The starting design is a nanobody (VHH) that sits across the strands of a DUF4279 domain-containing protein from Nitratireductor pacificus. All structures and binding outcomes here are computed, and none comes from an experiment.

Target sequence: MHSWVAMLDGESTFLNADLVLCSDEDIAGFSGGLVEQGFLLLFNGPWEGGPGAYRSVLELDHPADDAHFVPVIENMLAVLEALSGDRRRLWDGLVARELDLGFEAGGATPDRSWRLPQALVARIAAAGLDLTVTIYTRSSDAP

Starting nanobody: DVQLVESGGGLVQPGGSLRLSCAASESLSRFHVLAWYRQGPGEQRELVAVIFRNGETGYADSVKGRFTISRDNAKNMVYLLMSNLRPEDTAVYYCNRSDSRPWGQGTQVTVSS

Backbone model:
């Protein structure tokens, strides 16, 4: 019998759906409009590590549970689909638009699945969003 | 509500070093972005350093090469290591996940001979 390596605890979990926007211009005014619609503005400023000259990162606040996976995406899309006039033009002209779905990996617990219904995938694409899935490992030390 | 508590400020001479700490009441994996800000006397609050959940970092031009932001997931701590400190770095330093969230008390850093 071989000794076992210590295993990670807990189930894999859904963390957040984050909207990552890249632009050649500072879009603080646009992002402020999203904050008025219930978004949290996590970052807005110059950024050299990606496309464009500026990055803005936003999310909708939600309880930390899996029941909010589809609803938070739907709520975000509803706000984005309602953009019109100059705000729609700004959105369409962004250098990059990304929906980053963040998950935390669990230990050796059973596999977990999160499903995006076909209709939701179509809406994500119609909004002009790249879809990124980011899986974070649990860590006992600094990165 | 998630709490972020700053500490580690103090009096230091020019050229010295200091490490600030930001203690989170929840797992750091919950925060896509954490950042340090500062506000000097009579000044507006400014972004100093940012760390993303994926490990990317960013710095204000005035501190690049002198300050390092990092995190320790096991301790739920974010750090700002400040080196080669100058009088112009004198400020109250704050940690926050979003500038649309309430600010903590901050921690005072004073760089003086």
């Amino acid at each position: 019998m071989h000794s076992w390596v210590a295993m990670l605890d807990g189930e894999s979990t859904f963390l957040n759906a984050d909207l990552v926007l890249c632009s050649d211009e500072d879009i603080a005014g646009f992002s402020g409009g999203l904050v008025e619609q219930g978004f949290l503005l996590l970052f807005n400023g110059p950024w050299e590590g990606g496309p464009g000259a500026y990055r803005s990162v936003l999310e909708l606040d939600h309880p930390a549970d899996d029941a909010h996976f589809v609803p938070v995406i739907e709520n975000m899309l509803a706000v984005l689909e309602a953009l019109s006039g100059d705000r729609r033009r700004l959105w369409d002209g962004l250098v990059a638009r990304e929906l980053d779905l963040g998950f935390e990996a669990g230990g050796a617990t059973p596999d977990r699945s999160w499903r995006l219904p076909q209709a939701l995938v179509a809406r994500i694409a119609a909004a002009g969003l790249d879809l990124t899935v980011t899986i974070y490992t649990r860590s006992s030390d600094a990165p | 509500d998630v709490q972020l508590v700053e500490s580690g400020g103090g009096l230091v001479q020019p050229g010295g070093s200091l490490r600030l700490s930001c203690a989170a009441s929840e797992s750091l994996s919950r925060f896509h972005v954490l950042a340090w800000y500062r506000q000097g006397p009579g000044e507006q609050r400014e972004l100093v350093a940012v760390i993303f959940r994926n490990g990317e970092t960013g710095y204000a031009d005035s501190v690049k090469g002198r300050f390092t932001i990092s995190r320790d997931n096991a301790k739920n701590m974010v750090y700002l290591l400040m080196s080669n400190l100058r009088p112009e770095d004198t400020a109250v330093y704050y940690c926050n996940r979003s500038d649309s969230r309430p600010w903590g008390q901050g921690t005072q850093v004073t760089v003086s001979s």

Numbering runs sequentially along each chain, not by an antibody scheme. Binder Val33, Leu47, Val50 and Phe52 cover a hydrophobic patch formed by target Leu42, Phe43, Trp47 and Val57. Around it, binder Arg53, Arg97 and Arg101 pair with target Asp18, Glu59 and Asp61, respectively, and binder Glu56 pairs with target Arg55. Each step makes substitutions in the baseline, the best nanobody so far.

Step 1 is p.Val50Glu + p.Ser100Glu. Val50 in CDR2 rests on target Phe43 and Trp47, while Ser100 in CDR3 grazes target Leu40 and Leu41. Predicted affinity falls sharply, and the variant has no reliable placement. Burying a carboxylate against aromatic rings is a likely cost, though either substitution could contribute.

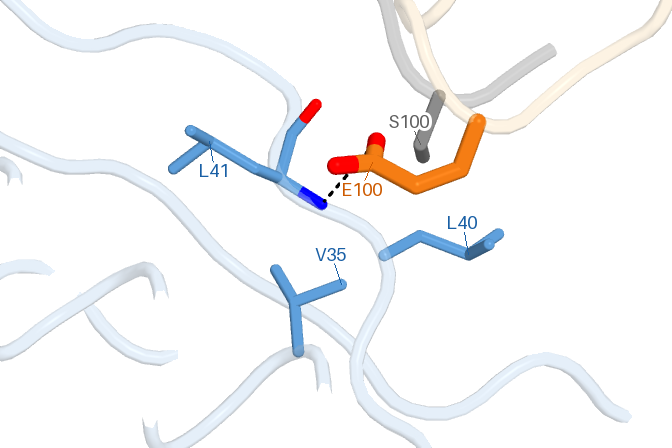
The p.Ser100Glu site beside target Val35, Leu40 and Leu41, with the old side chain gray, the new one orange and target residues blue. The close-ups each come from a single predicted structure, whose polar contacts are dashed; a bond that most other predictions lack is treated as absent in the text.

Step 2 tries p.Phe52Leu + p.Ser100Thr. Phe52 in CDR2 lies against target Phe43, Trp47, Arg55 and Val57, whereas Ser100 is peripheral. The pair is predicted to be strongly deleterious. Leu52 keeps only target Trp47 and Arg55, and Thr100 has no stable partner. Despite added CDR1 contacts, leucine probably leaves the ring's space underfilled.

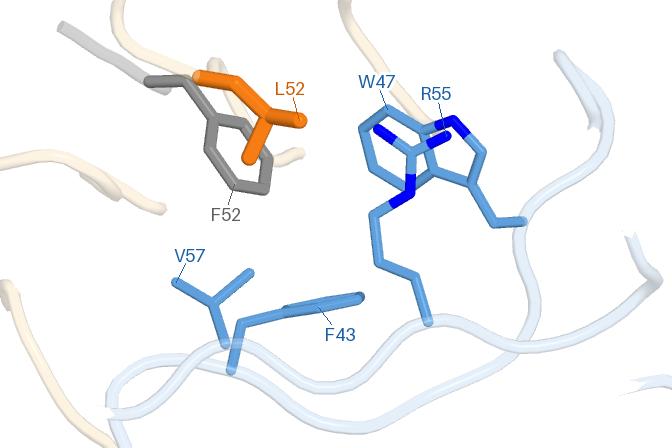
The p.Phe52Leu site with target Phe43, Trp47, Arg55 and Val57.

Step 3, p.His32Lys, replaces a CDR1 histidine that hydrogen-bonds to target Asp18 and touches target Val57. The variant is predicted to bind more tightly and becomes the baseline. Lys32 packs against both residues and adds a salt bridge to target Asp100, while binder Arg30 engages target Asp61 and the His62 backbone. A longer, positively charged side chain appears to suit this acidic spot.

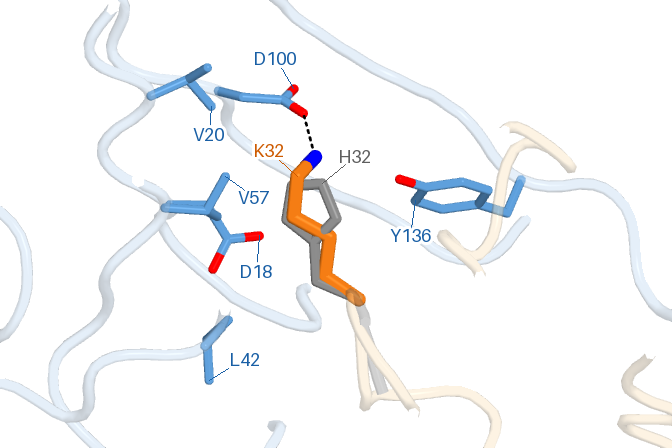
The p.His32Lys site among target Asp18, Val20, Leu42, Val57, Asp100 and Tyr136.

Step 4 combines p.Ser29Leu + p.Asn54Ile. In this baseline, Ser29 in CDR1 only brushes target Leu15 and Glu104, and Asn54 in CDR2 skims target Tyr136. Predicted affinity rises, and both substitutions carry forward. Both new side chains pack against target Tyr136, with Leu29 also meeting target Glu104. Binder Lys32 gains target Leu42, while binder Arg30 loses its salt bridge. Nonpolar cover for the tyrosine plausibly helps, but the credit cannot be divided.

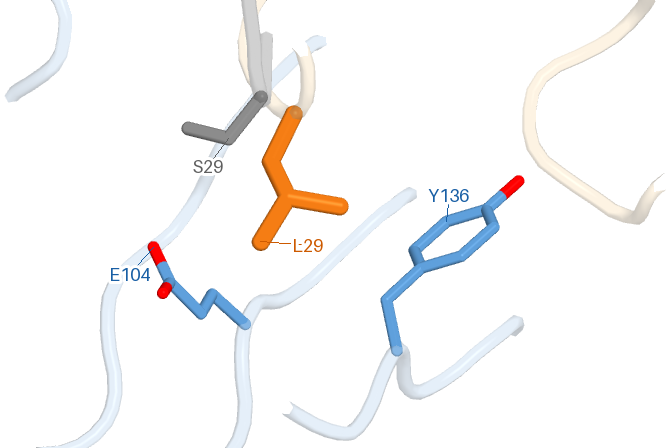
The p.Ser29Leu site with target Glu104 and Tyr136.

Step 5 makes p.Val50Trp + p.Gly58Glu in CDR2, where Val50 contacts target Phe43 and Gly58 just reaches target Trp47. Binding is predicted to be much weaker. Trp50 and Glu58 pack against those same partners, but binder Leu47 loses target Phe43 and binder Phe52 loses target Arg55. The added bulk may displace its neighbours.

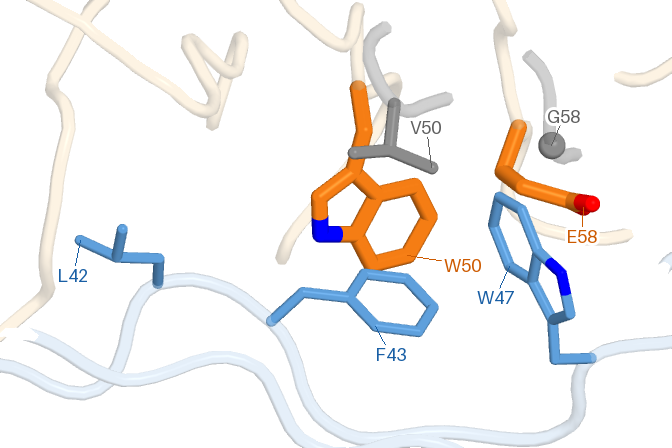
The p.Val50Trp + p.Gly58Glu sites with target Leu42, Phe43 and Trp47.

Step 6 is p.Arg30Ser + p.Ser100Thr. Arg30 in CDR1 touches target Ala64 and hydrogen-bonds through its backbone to target Asn16; Ser100 skims target Leu40 and Leu41. The change is predicted to be neutral, so the baseline stands. Ser30 only grazes target Asn16, and Thr100 stays marginal, suggesting that the arginine is dispensable.

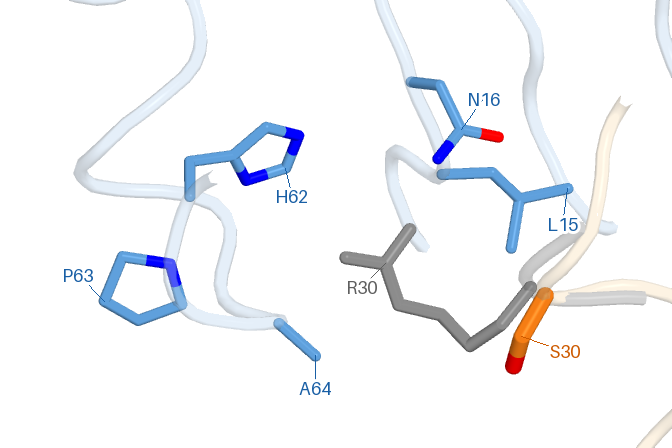
The p.Arg30Ser site with target Leu15, Asn16, His62, Pro63 and Ala64.

Step 7 applies p.Arg97Thr + p.Ser100Thr to CDR3, where Arg97 now pairs with target Asp61 and Ser100 makes little contact. Predicted affinity is about the same, and neither substitution is kept. The salt bridge goes, as does the contact of binder Arg101 with target Leu40. However, Thr100 meets target Val35, and binder Asp99 forms a backbone-to-backbone hydrogen bond with target Leu41. These gains may offset the losses.

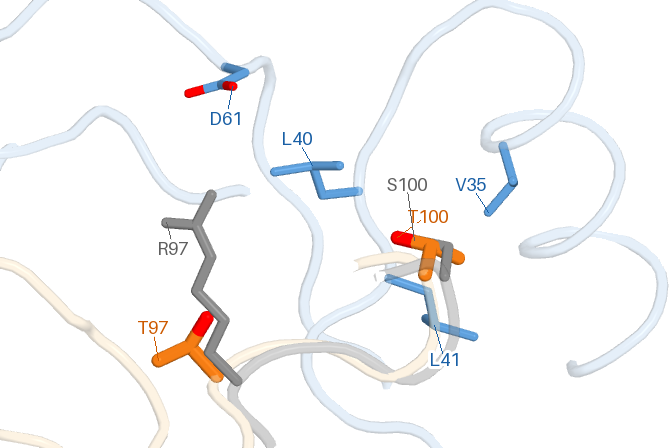
The p.Arg97Thr + p.Ser100Thr sites with target Val35, Leu40, Leu41 and Asp61.

Step 8, p.Arg30Gly + p.Ser100Thr, again replaces the arginine beside target Asn16 and Ala64, along with the peripheral serine. This variant is predicted to bind more weakly. Gly30 keeps the backbone hydrogen bond but loses target Ala64, and Thr100 hardly engages. Only position 30 differs from step 6, where serine also gives up that packing, so glycine's flexibility is the likelier cost.

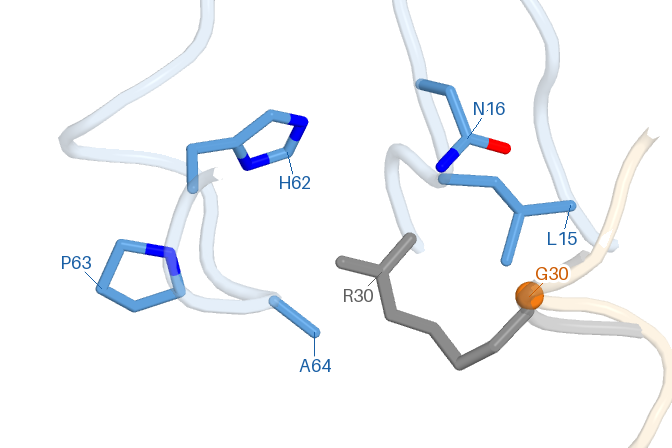
The p.Arg30Gly site with target Leu15, Asn16, His62, Pro63 and Ala64.

Step 9 introduces p.Ser98Gln + p.Asp99Gln in CDR3. Ser98 hydrogen-bonds to the backbone of target Leu41, which Asp99 scarcely reaches. The pair is predicted to be beneficial and joins the baseline. Gln98 makes only light contact, but Gln99 bonds backbone to backbone with target Leu41 and lies against target Phe43. Binder Arg101 lets go of target Leu40 and Asp61. A longer, neutral residue at 99 may fit better beside the aromatic ring, although this step alone cannot separate the substitutions.

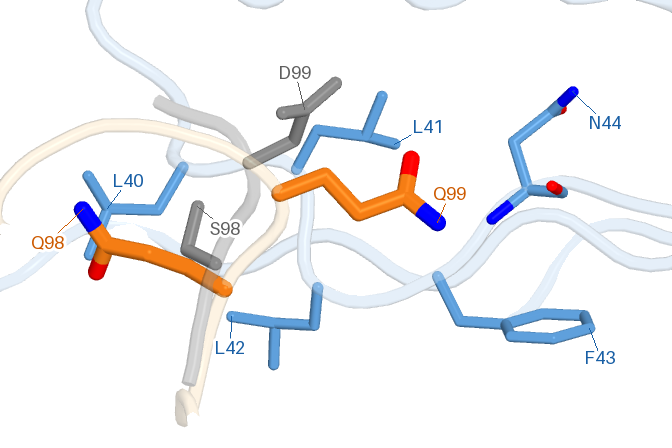
The p.Ser98Gln + p.Asp99Gln sites with target Leu40, Leu41, Leu42, Phe43 and Asn44.

Step 10 is p.Gly58Asp + p.Arg97His. Gly58 sits at the edge of target Trp47, and Arg97 pairs with target Glu59 in this baseline. Predicted affinity drops steeply. Asp58 packs against the tryptophan, while His97 loses the salt bridge and merely brushes target Leu42. Since an earlier baseline tolerates losing Arg97 in step 7, an acid at 58 is suspect, as in step 5, but it is never tested alone.

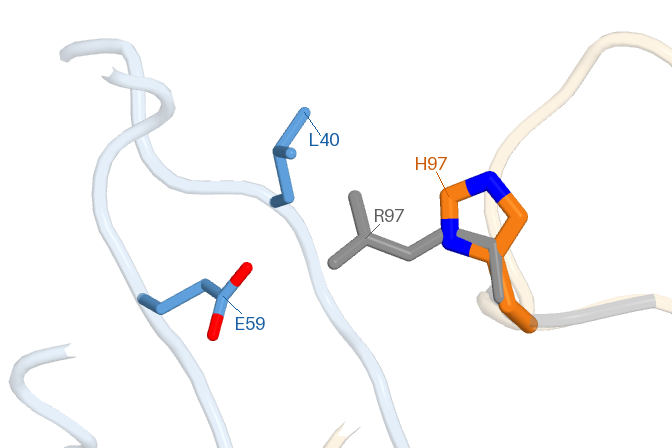
The p.Arg97His site with target Leu40 and Glu59.

Step 11 tries p.Lys32Pro + p.Gln99Glu. Lys32 pairs with target Asp100 and lies along target Asp18, Leu42 and Val57; Gln99 holds target Leu41 and Phe43. The combination is predicted to be very harmful, and no trustworthy pose emerges. Proline removes a positive charge and may distort CDR1, while glutamate brings a negative charge toward an acidic target.

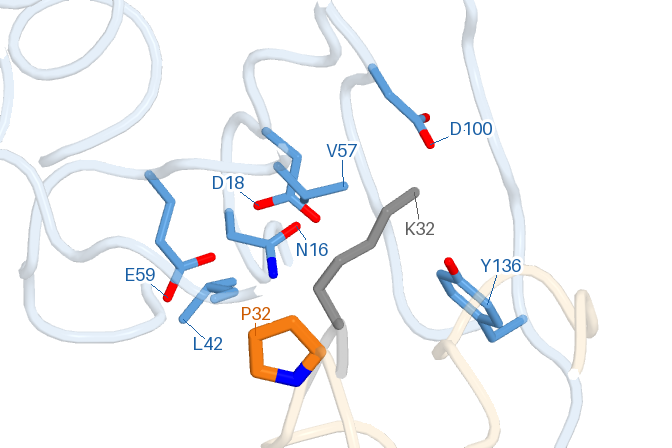
The p.Lys32Pro site with target Asn16, Asp18, Leu42, Val57, Glu59, Asp100 and Tyr136.

Step 12 makes p.Phe52Lys + p.Arg53Tyr in CDR2. Phe52 covers the hydrophobic patch, while Arg53 pairs with target Asp18, hydrogen-bonds to target Asn16 and Tyr136, and touches target Leu15. Predicted binding is far weaker. The complex is too uncertain to assign new contacts, but losing aromatic packing and a charged network together is a plausible cause.

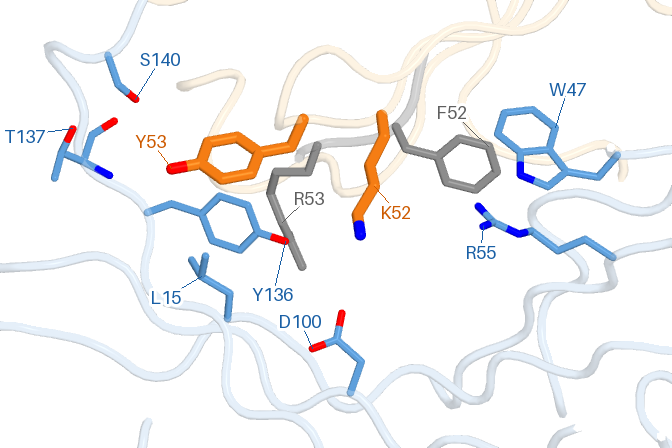
The p.Phe52Lys + p.Arg53Tyr variant laid onto the baseline's pose, with target Leu15, Trp47, Arg55, Asp100, Tyr136, Thr137 and Ser140.

Step 13, p.Arg53Asn + p.Gln99Asn, shortens the arginine paired with target Asp18 and the glutamine on target Leu41 and Phe43. A large fall in predicted affinity follows. Asn53 retains only target Tyr136, and Asn99 has no lasting contact. Binder Arg97 also loses target Glu59, although binder Ala74 gains target Ser140. Both asparagines may be too short to reach the former partners.

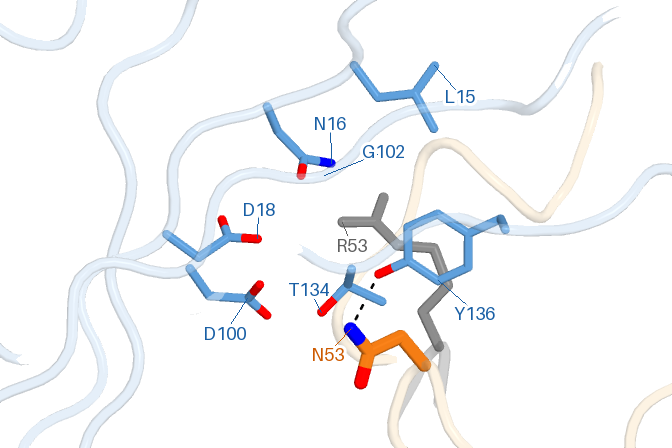
The p.Arg53Asn site with target Leu15, Asn16, Asp18, Asp100, Gly102, Thr134 and Tyr136.

Step 14 combines p.Lys32His + p.Phe52Ile, replacing the lysine paired with target Asp100 and the ring on the hydrophobic patch. It is predicted to be strongly deleterious. His32 hydrogen-bonds to target Asn16, Asp18 and Tyr136 but lacks the salt bridge, and Ile52 keeps target Phe43 and Trp47 while losing target Arg55 and Val57. The new hydrogen bonds apparently cannot replace the charge and the ring.

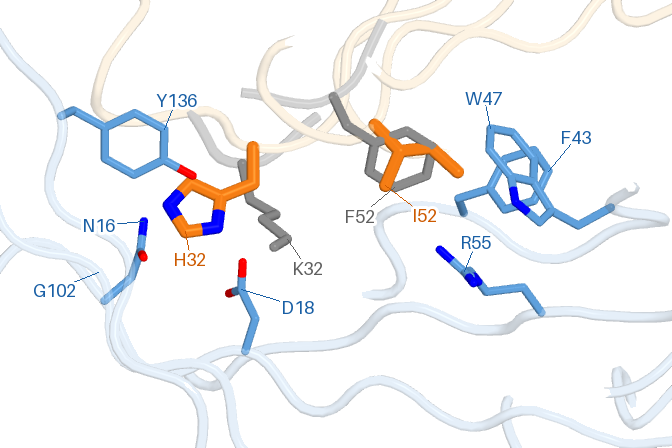
The p.Lys32His + p.Phe52Ile sites with target Asn16, Asp18, Phe43, Trp47, Arg55, Gly102 and Tyr136.

Step 15 is p.Arg53Asp alone, at the residue linking target Leu15, Asn16, Asp18 and Tyr136. The variant is predicted to bind much more weakly. Of those partners Asp53 keeps only the tyrosine, and its carboxylate sits close to target Asp100. Here the loss traces to position 53, probably because repulsion replaces attraction.

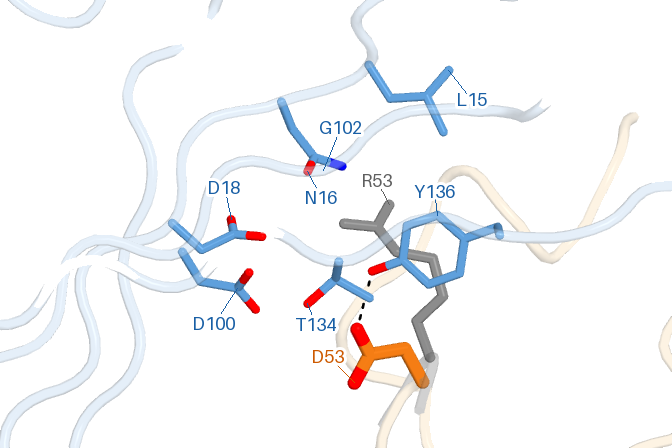
The p.Arg53Asp site with target Leu15, Asn16, Asp18, Asp100, Gly102, Thr134 and Tyr136.

Step 16 tries p.Lys32Phe + p.Gln99Glu, changing the partners of target Asp100 and of target Leu41 and Phe43. Predicted affinity falls a long way, leaving no dependable pose to inspect. Phenylalanine cannot form lysine's salt bridge, but Glu99, shared with step 11, could equally be responsible.

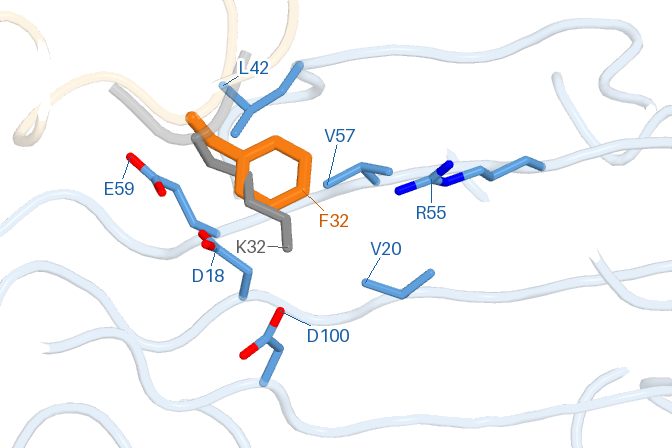
The p.Lys32Phe site with target Asp18, Val20, Leu42, Arg55, Val57, Glu59 and Asp100.

Step 17 makes p.Leu29Gly + p.Gln98Val. Leu29 rests on target Glu104 and Tyr136, and Gln98 skims target Leu40, Leu41 and Leu42. The pair is predicted to be very harmful. Val98 packs against target Leu40, but Gly29 only brushes target Leu15. Binder Lys32 loses target Leu42, and binder Arg53 loses its bonds to target Asn16 and Asp18. Leu29 may help position these neighbours, though a role for Val98 cannot be excluded.

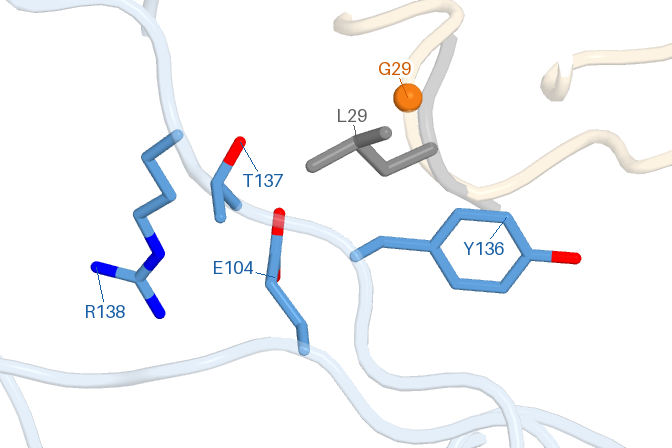
The p.Leu29Gly site with target Glu104, Tyr136, Thr137 and Arg138.

Step 18, p.Gln99Asp, restores the starting residue where glutamine contacts target Phe43 and the target Leu41 backbone. Predicted affinity falls sharply. Asp99 makes no persistent contact, although binder Gln98 settles against target Leu42. This isolates the value of Gln99 when Gln98 is present, and suggests that a short, charged side chain fits poorly here.

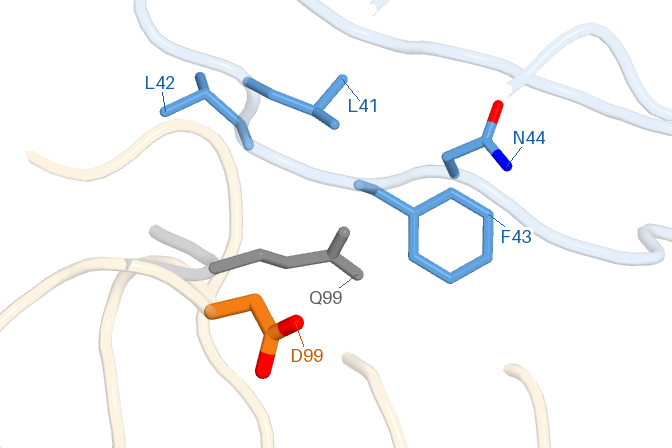
The p.Gln99Asp site with target Leu41, Leu42, Phe43 and Asn44.

The best design is the baseline from step 9, carrying p.Ser29Leu + p.His32Lys + p.Asn54Ile + p.Ser98Gln + p.Asp99Gln. It is predicted to bind far more tightly than the start, with a confidently modelled interface.

Final nanobody: DVQLVESGGGLVQPGGSLRLSCAASESLLRFKVLAWYRQGPGEQRELVAVIFRIGETGYADSVKGRFTISRDNAKNMVYLLMSNLRPEDTAVYYCNRQQSRPWGQGTQVTVSS

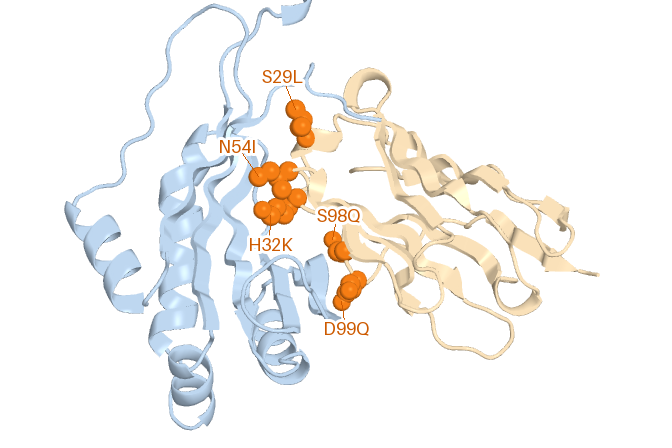
The whole final complex, with the target pale blue, the binder pale orange and side chains that differ from the start as orange spheres.

The predictions favor a binder that covers the target's hydrophobic patch closely and meets the neighbouring acids with positive charge. On the patch around target Phe43 and Trp47, that means aromatic Phe52 with aliphatic Val33, Leu47 and Val50, flanked by binder Glu56 pairing with target Arg55. At target Asp100 and Asp18, it means the long, basic side chains of binder Lys32 and Arg53, each supported by a single substitution. Neutral Gln99 has similar support beside target Leu41 and Phe43. Nonpolar Leu29 against target Tyr136 also looks favorable, though the evidence comes from paired changes, and the separate worth of binder Ile54 and Gln98 is unknown.

Binder positions 30, 97 and 100 appear more forgiving, accepting serine at 30 or threonine at the others in the baseline tested. The predictions most directly disfavor aspartate at binder positions 53 and 99 and glycine at 30. Paired substitutions also caution against glycine at 29, bulk or charge at 50, loss of the ring at 52, and acids at 58. Extra contacts are not expected to help when they come at the expense of the central packing or the salt bridges to target Asp18 and Asp100.